The starting design is a nanobody modelled against a DUF4124 domain-containing protein from Pseudomonas, with its CDR2 loop lying across the target's helices.

Target sequence: MRHWWLLLILLPLLATAEIYRWTDAKGTLHYGERPPAGAQKVDVRPQVIERDAATQAREERTERFFGARREEQAKTAVEAQQKQSSRNERCRALRSNLGTLNSGRKLYYRDDKGERVFYSDEQLSTARRKIDARLAADCA

Starting nanobody: EVQLVESGGGLVQTGDSLRLSCAASGSTFGINMHAWFRQAPGKQRELVARVILQVLENYADFAKVRFTISRDTAKQTVYLQMSSLRPEDTAVYYCAVSRGGRMYWGQGTQVTVSS

Folding the sequences together gives this model.
């Protein structure tokens, strides 16, 4: 047990690593110990504090970057789903209206006086042609 | 039972544009007509525009050029886009739908166009 204080003497022998800075082909700034040719050596006098601060700033910027990207991707996915849902509802309504037209029932609405206003044969024929065209173009 | 709520009315100036909205709630399945009507002070209610079976648009003569009816099925909402507004367009605008041979009406939204 008399060798415990010898372990305390060995703790100060932290290796000083040389840190280099360079920009890759994409223009991204890198710091590291194994640089490509032409990298600049970084002053290491406050290396623990500056290295910790630079590492912290890089991590925060990286988190903000990927956070913003995730938000953009989620927004795009929601917009795509909304467009698909809207199209599906339009197509369902078109098929329902076509079924109503094909039922052979007389169609009408009531005006502001409560009187029945029947759709003319011409209106129904035109509506059928337009529904068929929209189904073929948008709902195939 | 269908409930209709109009919005987007207000006071505007001659030449302005305005978009009215009509949100439908309740039992909206089977609606075969959407319409906008208007009633000016001292006048009878008159058709502005309608869409029949999603595909047939029909406009009153005064609206044919300046107004557009449209629909967002996912939101159960019908719109009236009004442009080049004139003082004679001043009225209460009503949304209406037909379902099962019955007409359902909103409470109306006021549009006032000043000189």
């Amino acid at each position: 047990m008399r060798h415990w204080w010898l372990l305390l003497i060995l703790l100060p022998l932290l290796a000083t690593a040389e840190i280099y800075r360079w920009t890759d082909a994409k223009g991204t700034l890198h710091y590291g110990e194994r640089p490509p040719a032409g990298a600049q050596k970084v002053d290491v006098r406050p290396q623990v504090i500056e290295r910790d601060a630079a590492t912290q700033a890089r991590e925060e910027r990286t988190e903000r970057f990927f956070g913003a990207r995730r938000e953009e991707q989620a927004k795009t996915a929601v917009e795509a789903q909304q467009k698909q849902s809207s199209r599906n509802e339009r197509c369902r309504a078109l098929r329902s209206n076509l079924g109503t037209l094909n039922s052979g029932r007389k169609l009408y609405y009531r005006d502001d006086k409560g009187e029945r206003v029947f759709y003319s044969d011409e209106q129904l024929s035109t509506a059928r042609r337009k529904i068929d065209a929209r189904l073929a173009a948008d709902c195939a | 039972e269908v409930q209709l709520v109009e919005s987007g009315g207000g006071l505007v100036q001659t030449g302005d544009s305005l978009r009215l909205s009509c949100a439908a709630s309740g039992s909206t399945f089977g609606i075969n007509m959407h319409a906008w009507f208007r009633q000016a002070p001292g006048k009878q209610r008159e058709l502005v525009a309608r869409v029949i079976l999603q595909v047939l648009e029909n406009y009153a003569d005064f609206a044919k050029v300046r107004f557009t009816i449209s629909r967002d099925t996912a939101k159960q909402t019908v719109y009236l886009q009004m442009s080049s507004l004139r003082p004679e367009d001043t009225a209460v605008y009503y949304c209406a739908v037909s379902r099962g041979g019955r007409m359902y009406w909103g409470q109306g939204t006021q549009v006032t166009v000043s000189s």

Residues are numbered sequentially along each chain, not by an antibody scheme. Every structure here is a prediction, and every change in binding is computed from those structures rather than measured.

The binder's L53, Q54, V55 and L56 meet helical target residues from R90 to L101 and from Q123 to R134. Nearby, the binder's N32, M33, R50 and I52 reach the target's Y109 and Y119, CDR3 meets Y109 and R110, and framework residues touch S86, E89, R90 and D112. Each round mutates the working design, the best so far, and is compared with it.

## Round 1: L53N

What does L53N do in CDR2? It is predicted to weaken binding greatly. Leucine rests against the target's N97 and L101, with a backbone hydrogen bond to N97. The variant cannot be placed reliably, but a polar amide is plausibly a poor partner for L101.

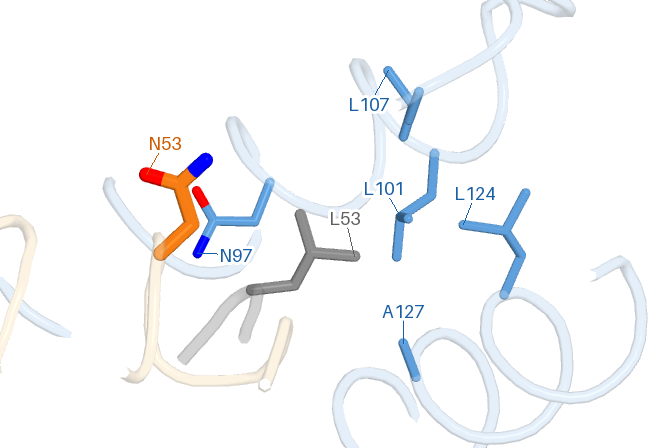
L53N near N97, L101 and L107, with the old side chain gray, the new one orange and target residues blue. Dashes in these pictures mark polar contacts in a single prediction; the text follows the consensus of the predictions, so the two can differ.

## Round 2: N32I

How does N32I fare in CDR1? Predicted binding is essentially unchanged. Asparagine's hydrogen bond to the target's Y119 gives way to a faint contact with Y108, and the binder's W105 leaves D112. That bond seems dispensable, and the starting design stays.

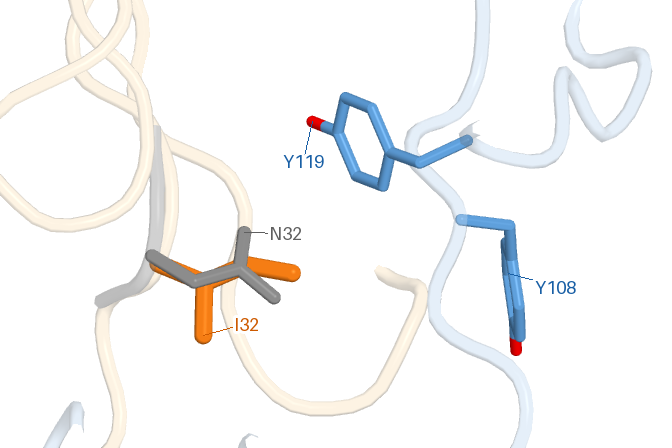
N32I beside the target's Y108 and Y119.

## Round 3: M33I, L53E and L56G

What comes of combining M33I, L53E and L56G? The variant is expected to be a much weaker binder, with no dependable pose. It alters the partner of the target's Y109, puts charge where leucine met L101, and removes the side chain lying along Q123, T126, A127 and K130. Any of these could be responsible.

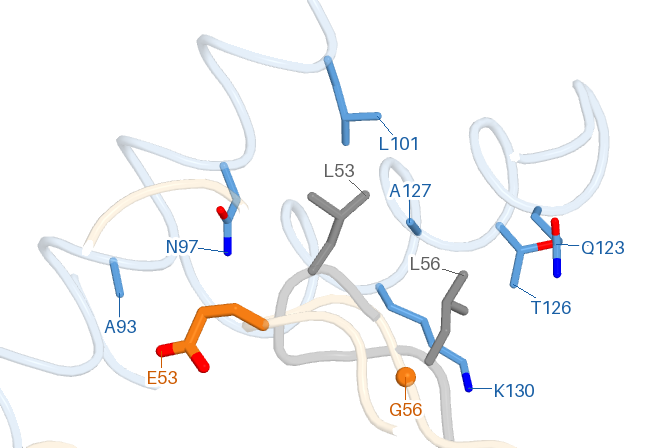
L56G and L53E laid onto the earlier pose, near N97, L101 and A127.

## Round 4: L53R

What about arginine, through L53R? This is predicted to weaken binding sharply, and its placement is uncertain. Like asparagine, arginine brings a polar group to the spot facing the target's L101, which suggests a need for a nonpolar side chain.

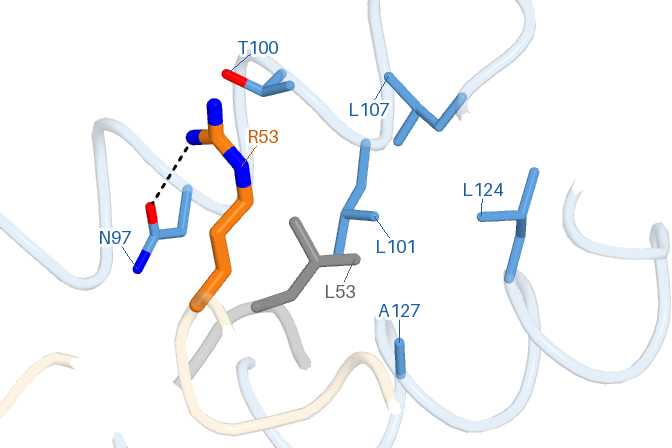
L53R with the target's N97, L101 and L124.

## Round 5: N32L, V55L and M103D

How do N32L, V55L and M103D work together? A much weaker binder is expected. The original residues contact the target's Y119, the helix from A127 to R134, and R110, respectively. Aspartate could in principle pair with R110, but no convincing complex emerges, and the cause cannot be isolated.

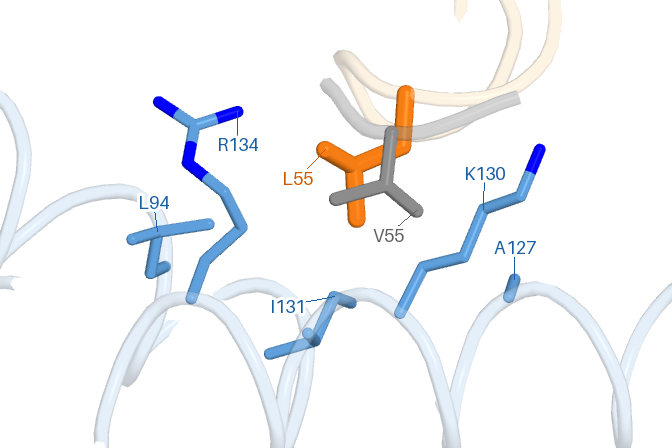
V55L among the target's A127, K130, I131 and R134.

## Round 6: V55I

What does one more carbon do in V55I? It is predicted to weaken binding. Isoleucine keeps valine's contacts with the target's A127, K130 and I131 but loses R134. The binder's Q54 also loses its hold on L94 and its hydrogen bond to N97, although R50 gains packing against Y109. The extra bulk may nudge the loop out of place.

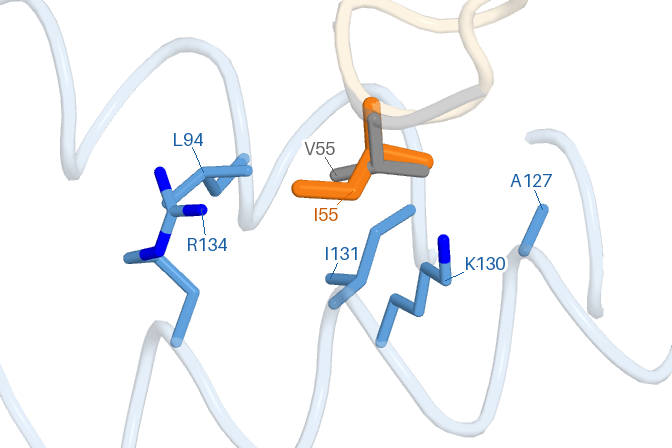
V55I near the target's L94, I131 and R134.

## Round 7: F29D, L56Q and G101M

What follows from F29D, L56Q and G101M? The result is expected to be a weaker binder. Position 29 loses its light touch on the target's R92 and S96, and glutamine 56 keeps Q123 and T126 but not A127 or K130. Methionine 101 meets Y108, while glycine's backbone hydrogen bond to R110 disappears. The losses may add up, but their shares are unknown.

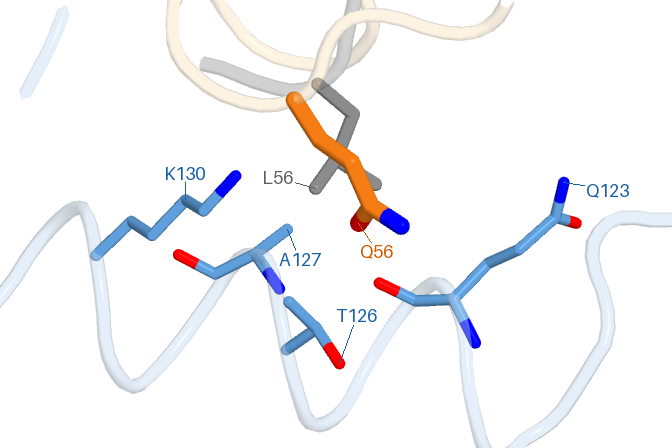
L56Q alongside the target's Q123, T126, A127 and K130.

## Round 8: L53F

How does an aromatic ring fare in L53F? It is predicted to strengthen binding. Phenylalanine still touches the target's N97 and L101 and now reaches L107, Y119, L124 and A127. Filling this largely hydrophobic pocket apparently outweighs the loss of the backbone bond to N97 and of CDR3 contacts made by S98 and G101. The variant becomes the working design.

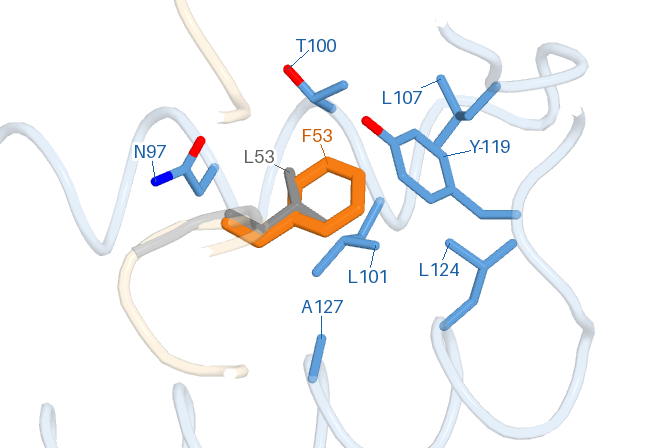
L53F among the target's L101, L107, Y119 and L124.

## Round 9: I31L, F53I and V55L

What happens with I31L, F53I and V55L? Together they are predicted to weaken binding severely, leaving no trustworthy pose. The binder's I31 only grazes the target's N97, whereas F53 and V55 are well seated. All the swaps stay hydrophobic, so shape probably matters too.

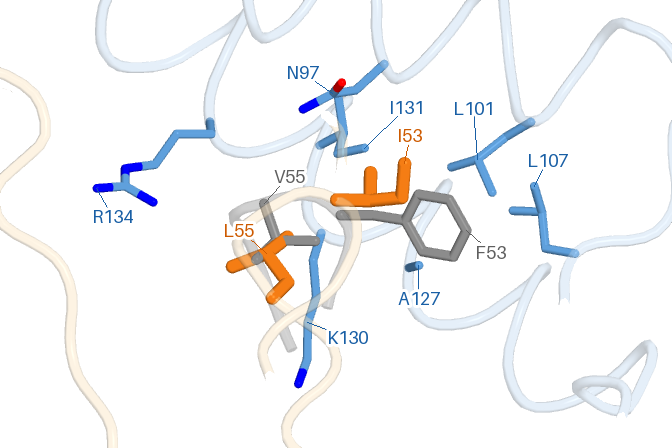
F53I and V55L near the target's L101, L107 and I131.

## Round 10: R50F, F53R and Q54E

Where do R50F, F53R and Q54E lead? To a variant expected to be a far weaker binder, with an unresolved pose. They remove the side chain that hydrogen-bonds to the target's Y109, put charge in the pocket, and replace the amide that bonds to the R90 and L94 backbone. Arginine 53 was already unfavorable alone, though the others may contribute.

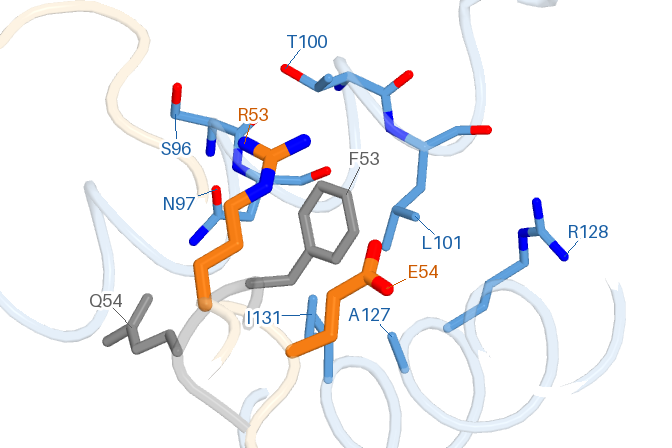
F53R and Q54E laid onto the earlier pose, near N97, L101 and I131.

## Round 11: Q54H

What is the effect of Q54H? It is predicted to weaken binding. Histidine keeps contact with the target's A93 and a hydrogen bond to N97, and its backbone bonds to R134, but the links to R90 and L94 vanish. A rigid ring may fit against this helix less easily than flexible glutamine.

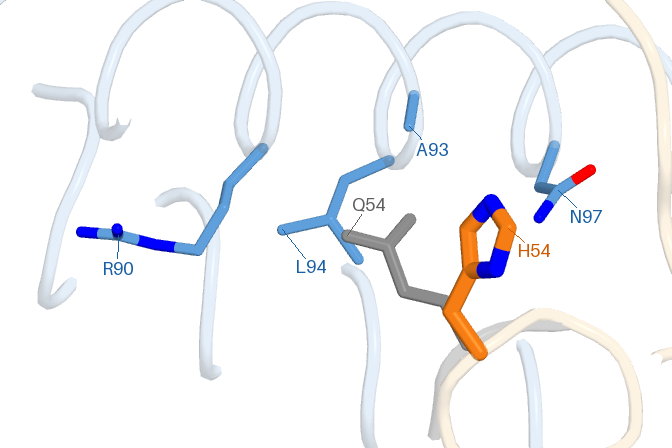
Q54H beside the target's R90, A93, L94 and N97.

## Round 12: M33E

How is M33E received in CDR1? The variant is expected to be a much weaker binder. Methionine lies against the target's Y109, which glutamate scarcely reaches, and the binder's F53 loses L107 while Q54 loses its bond to R90. A carboxylate likely suits this aromatic surface poorly, and the disturbance seems to spread into CDR2.

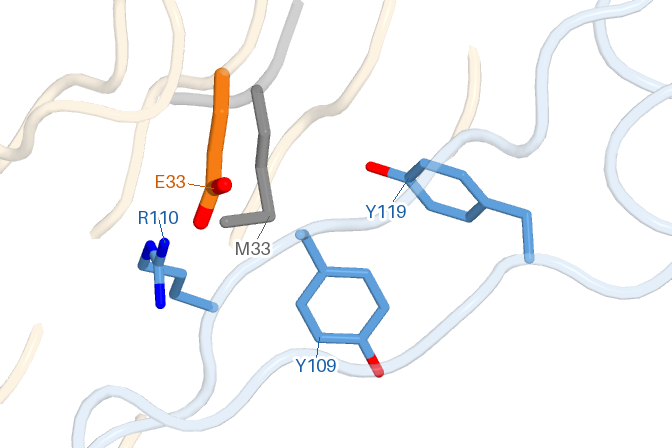
M33E near the target's Y109, R110 and Y119.

## Round 13: F53N, L56M and N58Y

What do F53N, L56M and N58Y produce? They are predicted to weaken binding heavily, and no reliable pose is found. Position 58 has no stable target contact beforehand, and methionine keeps position 56 nonpolar. Given round 1, asparagine in place of the pocket-filling ring is the likeliest cause.

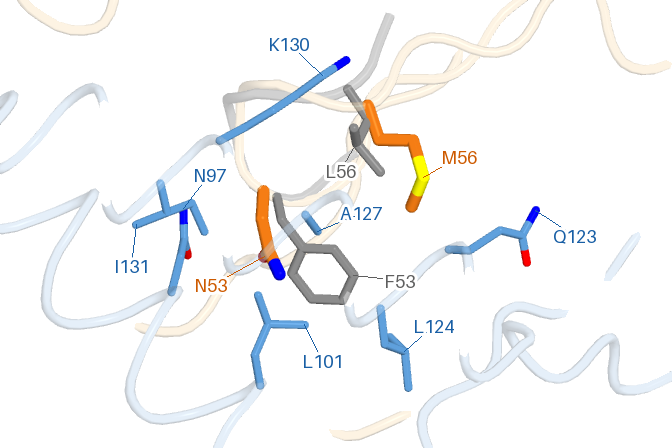
F53N and L56M near the target's L101, L124 and K130.

## Round 14: V55E

What does a negative charge bring in V55E? A far weaker binder is expected. Glutamate forms a salt bridge with the target's R134 and touches L94, K130 and I131, but loses valine's contact with A127. Holding a charge against L94 and I131 probably costs more than the bridge returns.

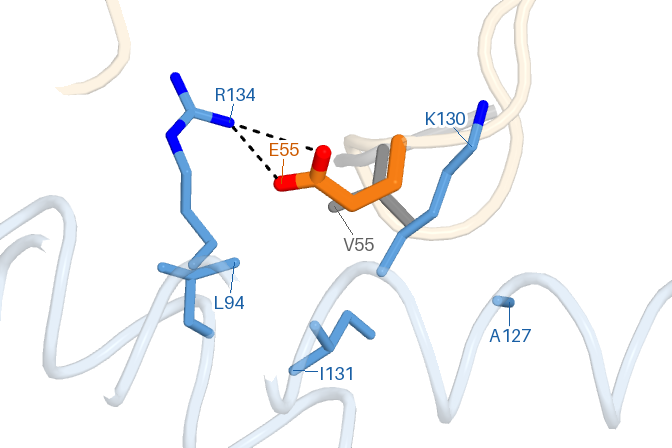
V55E among the target's L94, K130, I131 and R134.

## Round 15: F29Y, N32I and F53L

How does the set F29Y, N32I and F53L perform? It is predicted to weaken binding. Tyrosine 29 finds no lasting contact, isoleucine 32 meets the target's L107, and the binder's R45 gains a salt bridge to D112. Leucine 53, however, retreats to N97 and L101. Undoing round 8 could explain the decline, though this variant does not isolate it.

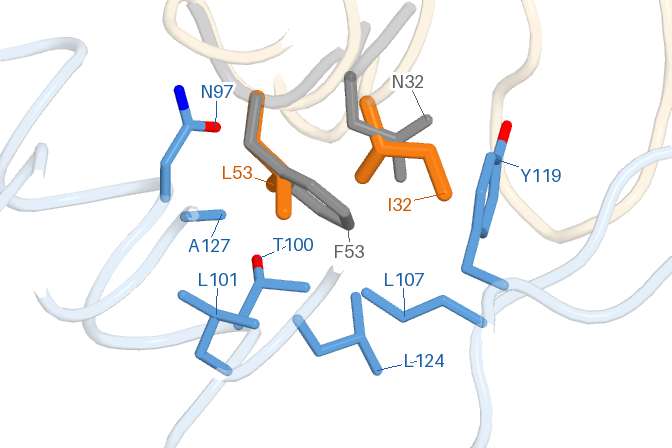
F53L and N32I near the target's L101, L107 and Y119.

## Round 16: I52G

What happens when I52G removes a side chain? The design is expected to be a much weaker binder and cannot be placed with confidence. Isoleucine leans on the target's Y119, which also lines the F53 pocket. Glycine gives up that packing and may loosen the loop.

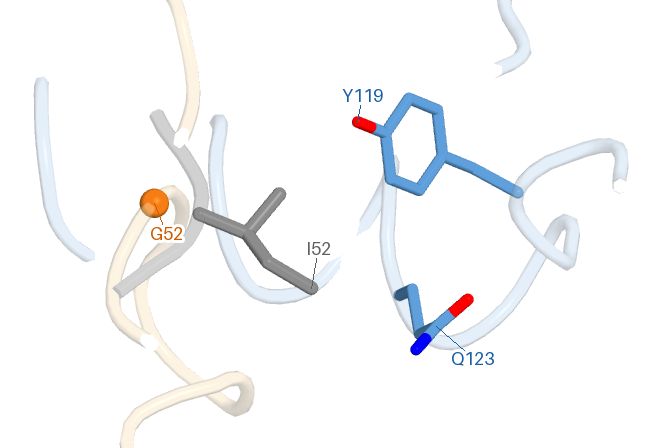
I52G laid onto the earlier pose, near Y119 and Q123.

## Round 17: F53W

How does the larger ring of F53W compare? It is predicted to weaken binding. Tryptophan touches the same target residues as phenylalanine, and only the binder's A74 contact with E89 is lost. The contacts do not explain the result, though the ring may be too bulky.

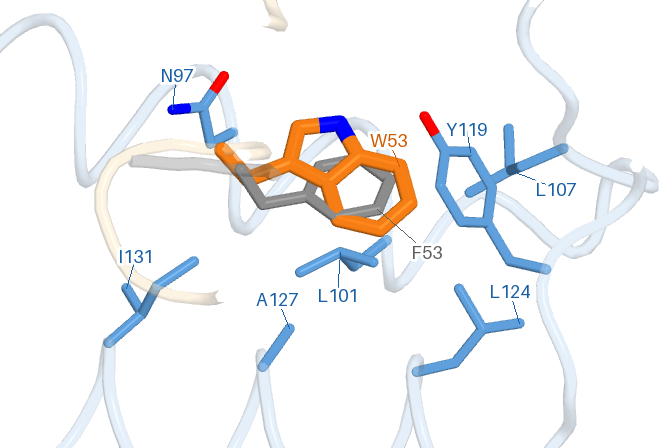
F53W among the target's L101, L107, Y119 and L124.

## Round 18: N32E, Q54G and G100T

What results from N32E, Q54G and G100T? The combination is predicted to strengthen binding and becomes the working design. Glutamate 32 meets the target's T100, where asparagine only brushed N97 and Y119. Glycine 54 trades glutamine's side-chain contacts for a backbone hydrogen bond to R134, and threonine 100 makes no steady contact. The binder's F53 and G101 regain their backbone bonds to N97 and R110. Glycine may let CDR2 settle better, but no mutation can be credited alone.

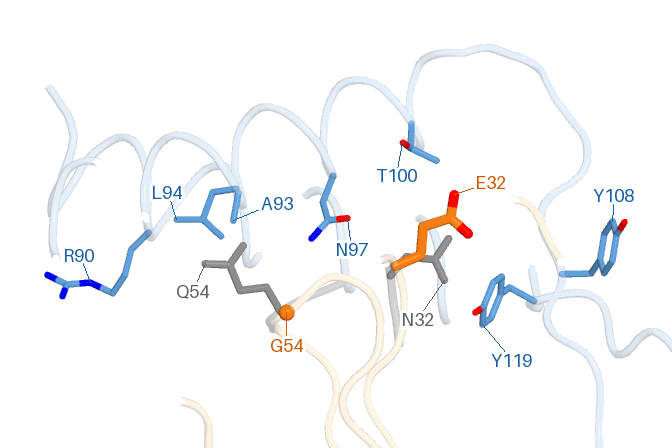
Q54G and N32E near the target's A93, N97 and T100.

## What this target wants

The best design carries N32E, L53F, Q54G and G100T. It is expected to be a much stronger binder than the start, with moderate confidence in its modelled interface.

Final nanobody: EVQLVESGGGLVQTGDSLRLSCAASGSTFGIEMHAWFRQAPGKQRELVARVIFGVLENYADFAKVRFTISRDTAKQTVYLQMSSLRPEDTAVYYCAVSRTGRMYWGQGTQVTVSS

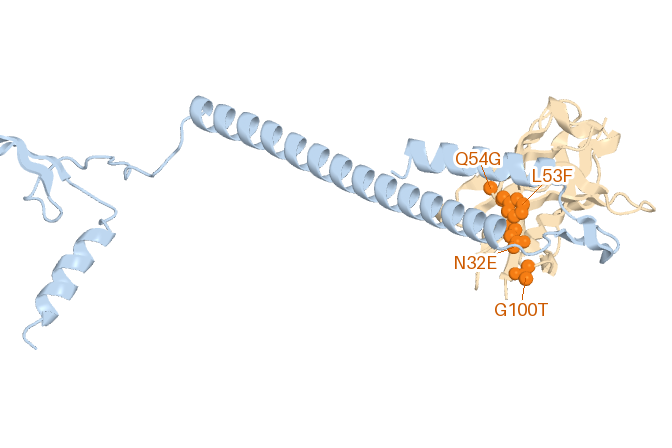
The final complex, with the target pale blue, the binder pale orange and side chains that differ from the start as orange spheres.

The predictions favor an interface centered on CDR2. Binder position 53 does best with phenylalanine, in the pocket lined by the target's L101, L107, Y119, L124 and A127. Position 55 prefers compact valine against I131, while nonpolar I52 and M33 cover Y119 and Y109. L56 along the helix and R50 bonded to Y109 are reasonable to keep, though neither is tested alone. Position 32 appears tolerant, and position 54 accepts glycine, at least alongside N32E and G100T.

The predictions disfavor polar residues or tryptophan at 53, isoleucine at 55, histidine at 54 and glycine at 52. They also argue against glutamate on the hydrophobic contacts at 33 and 55, even where it gains a salt bridge.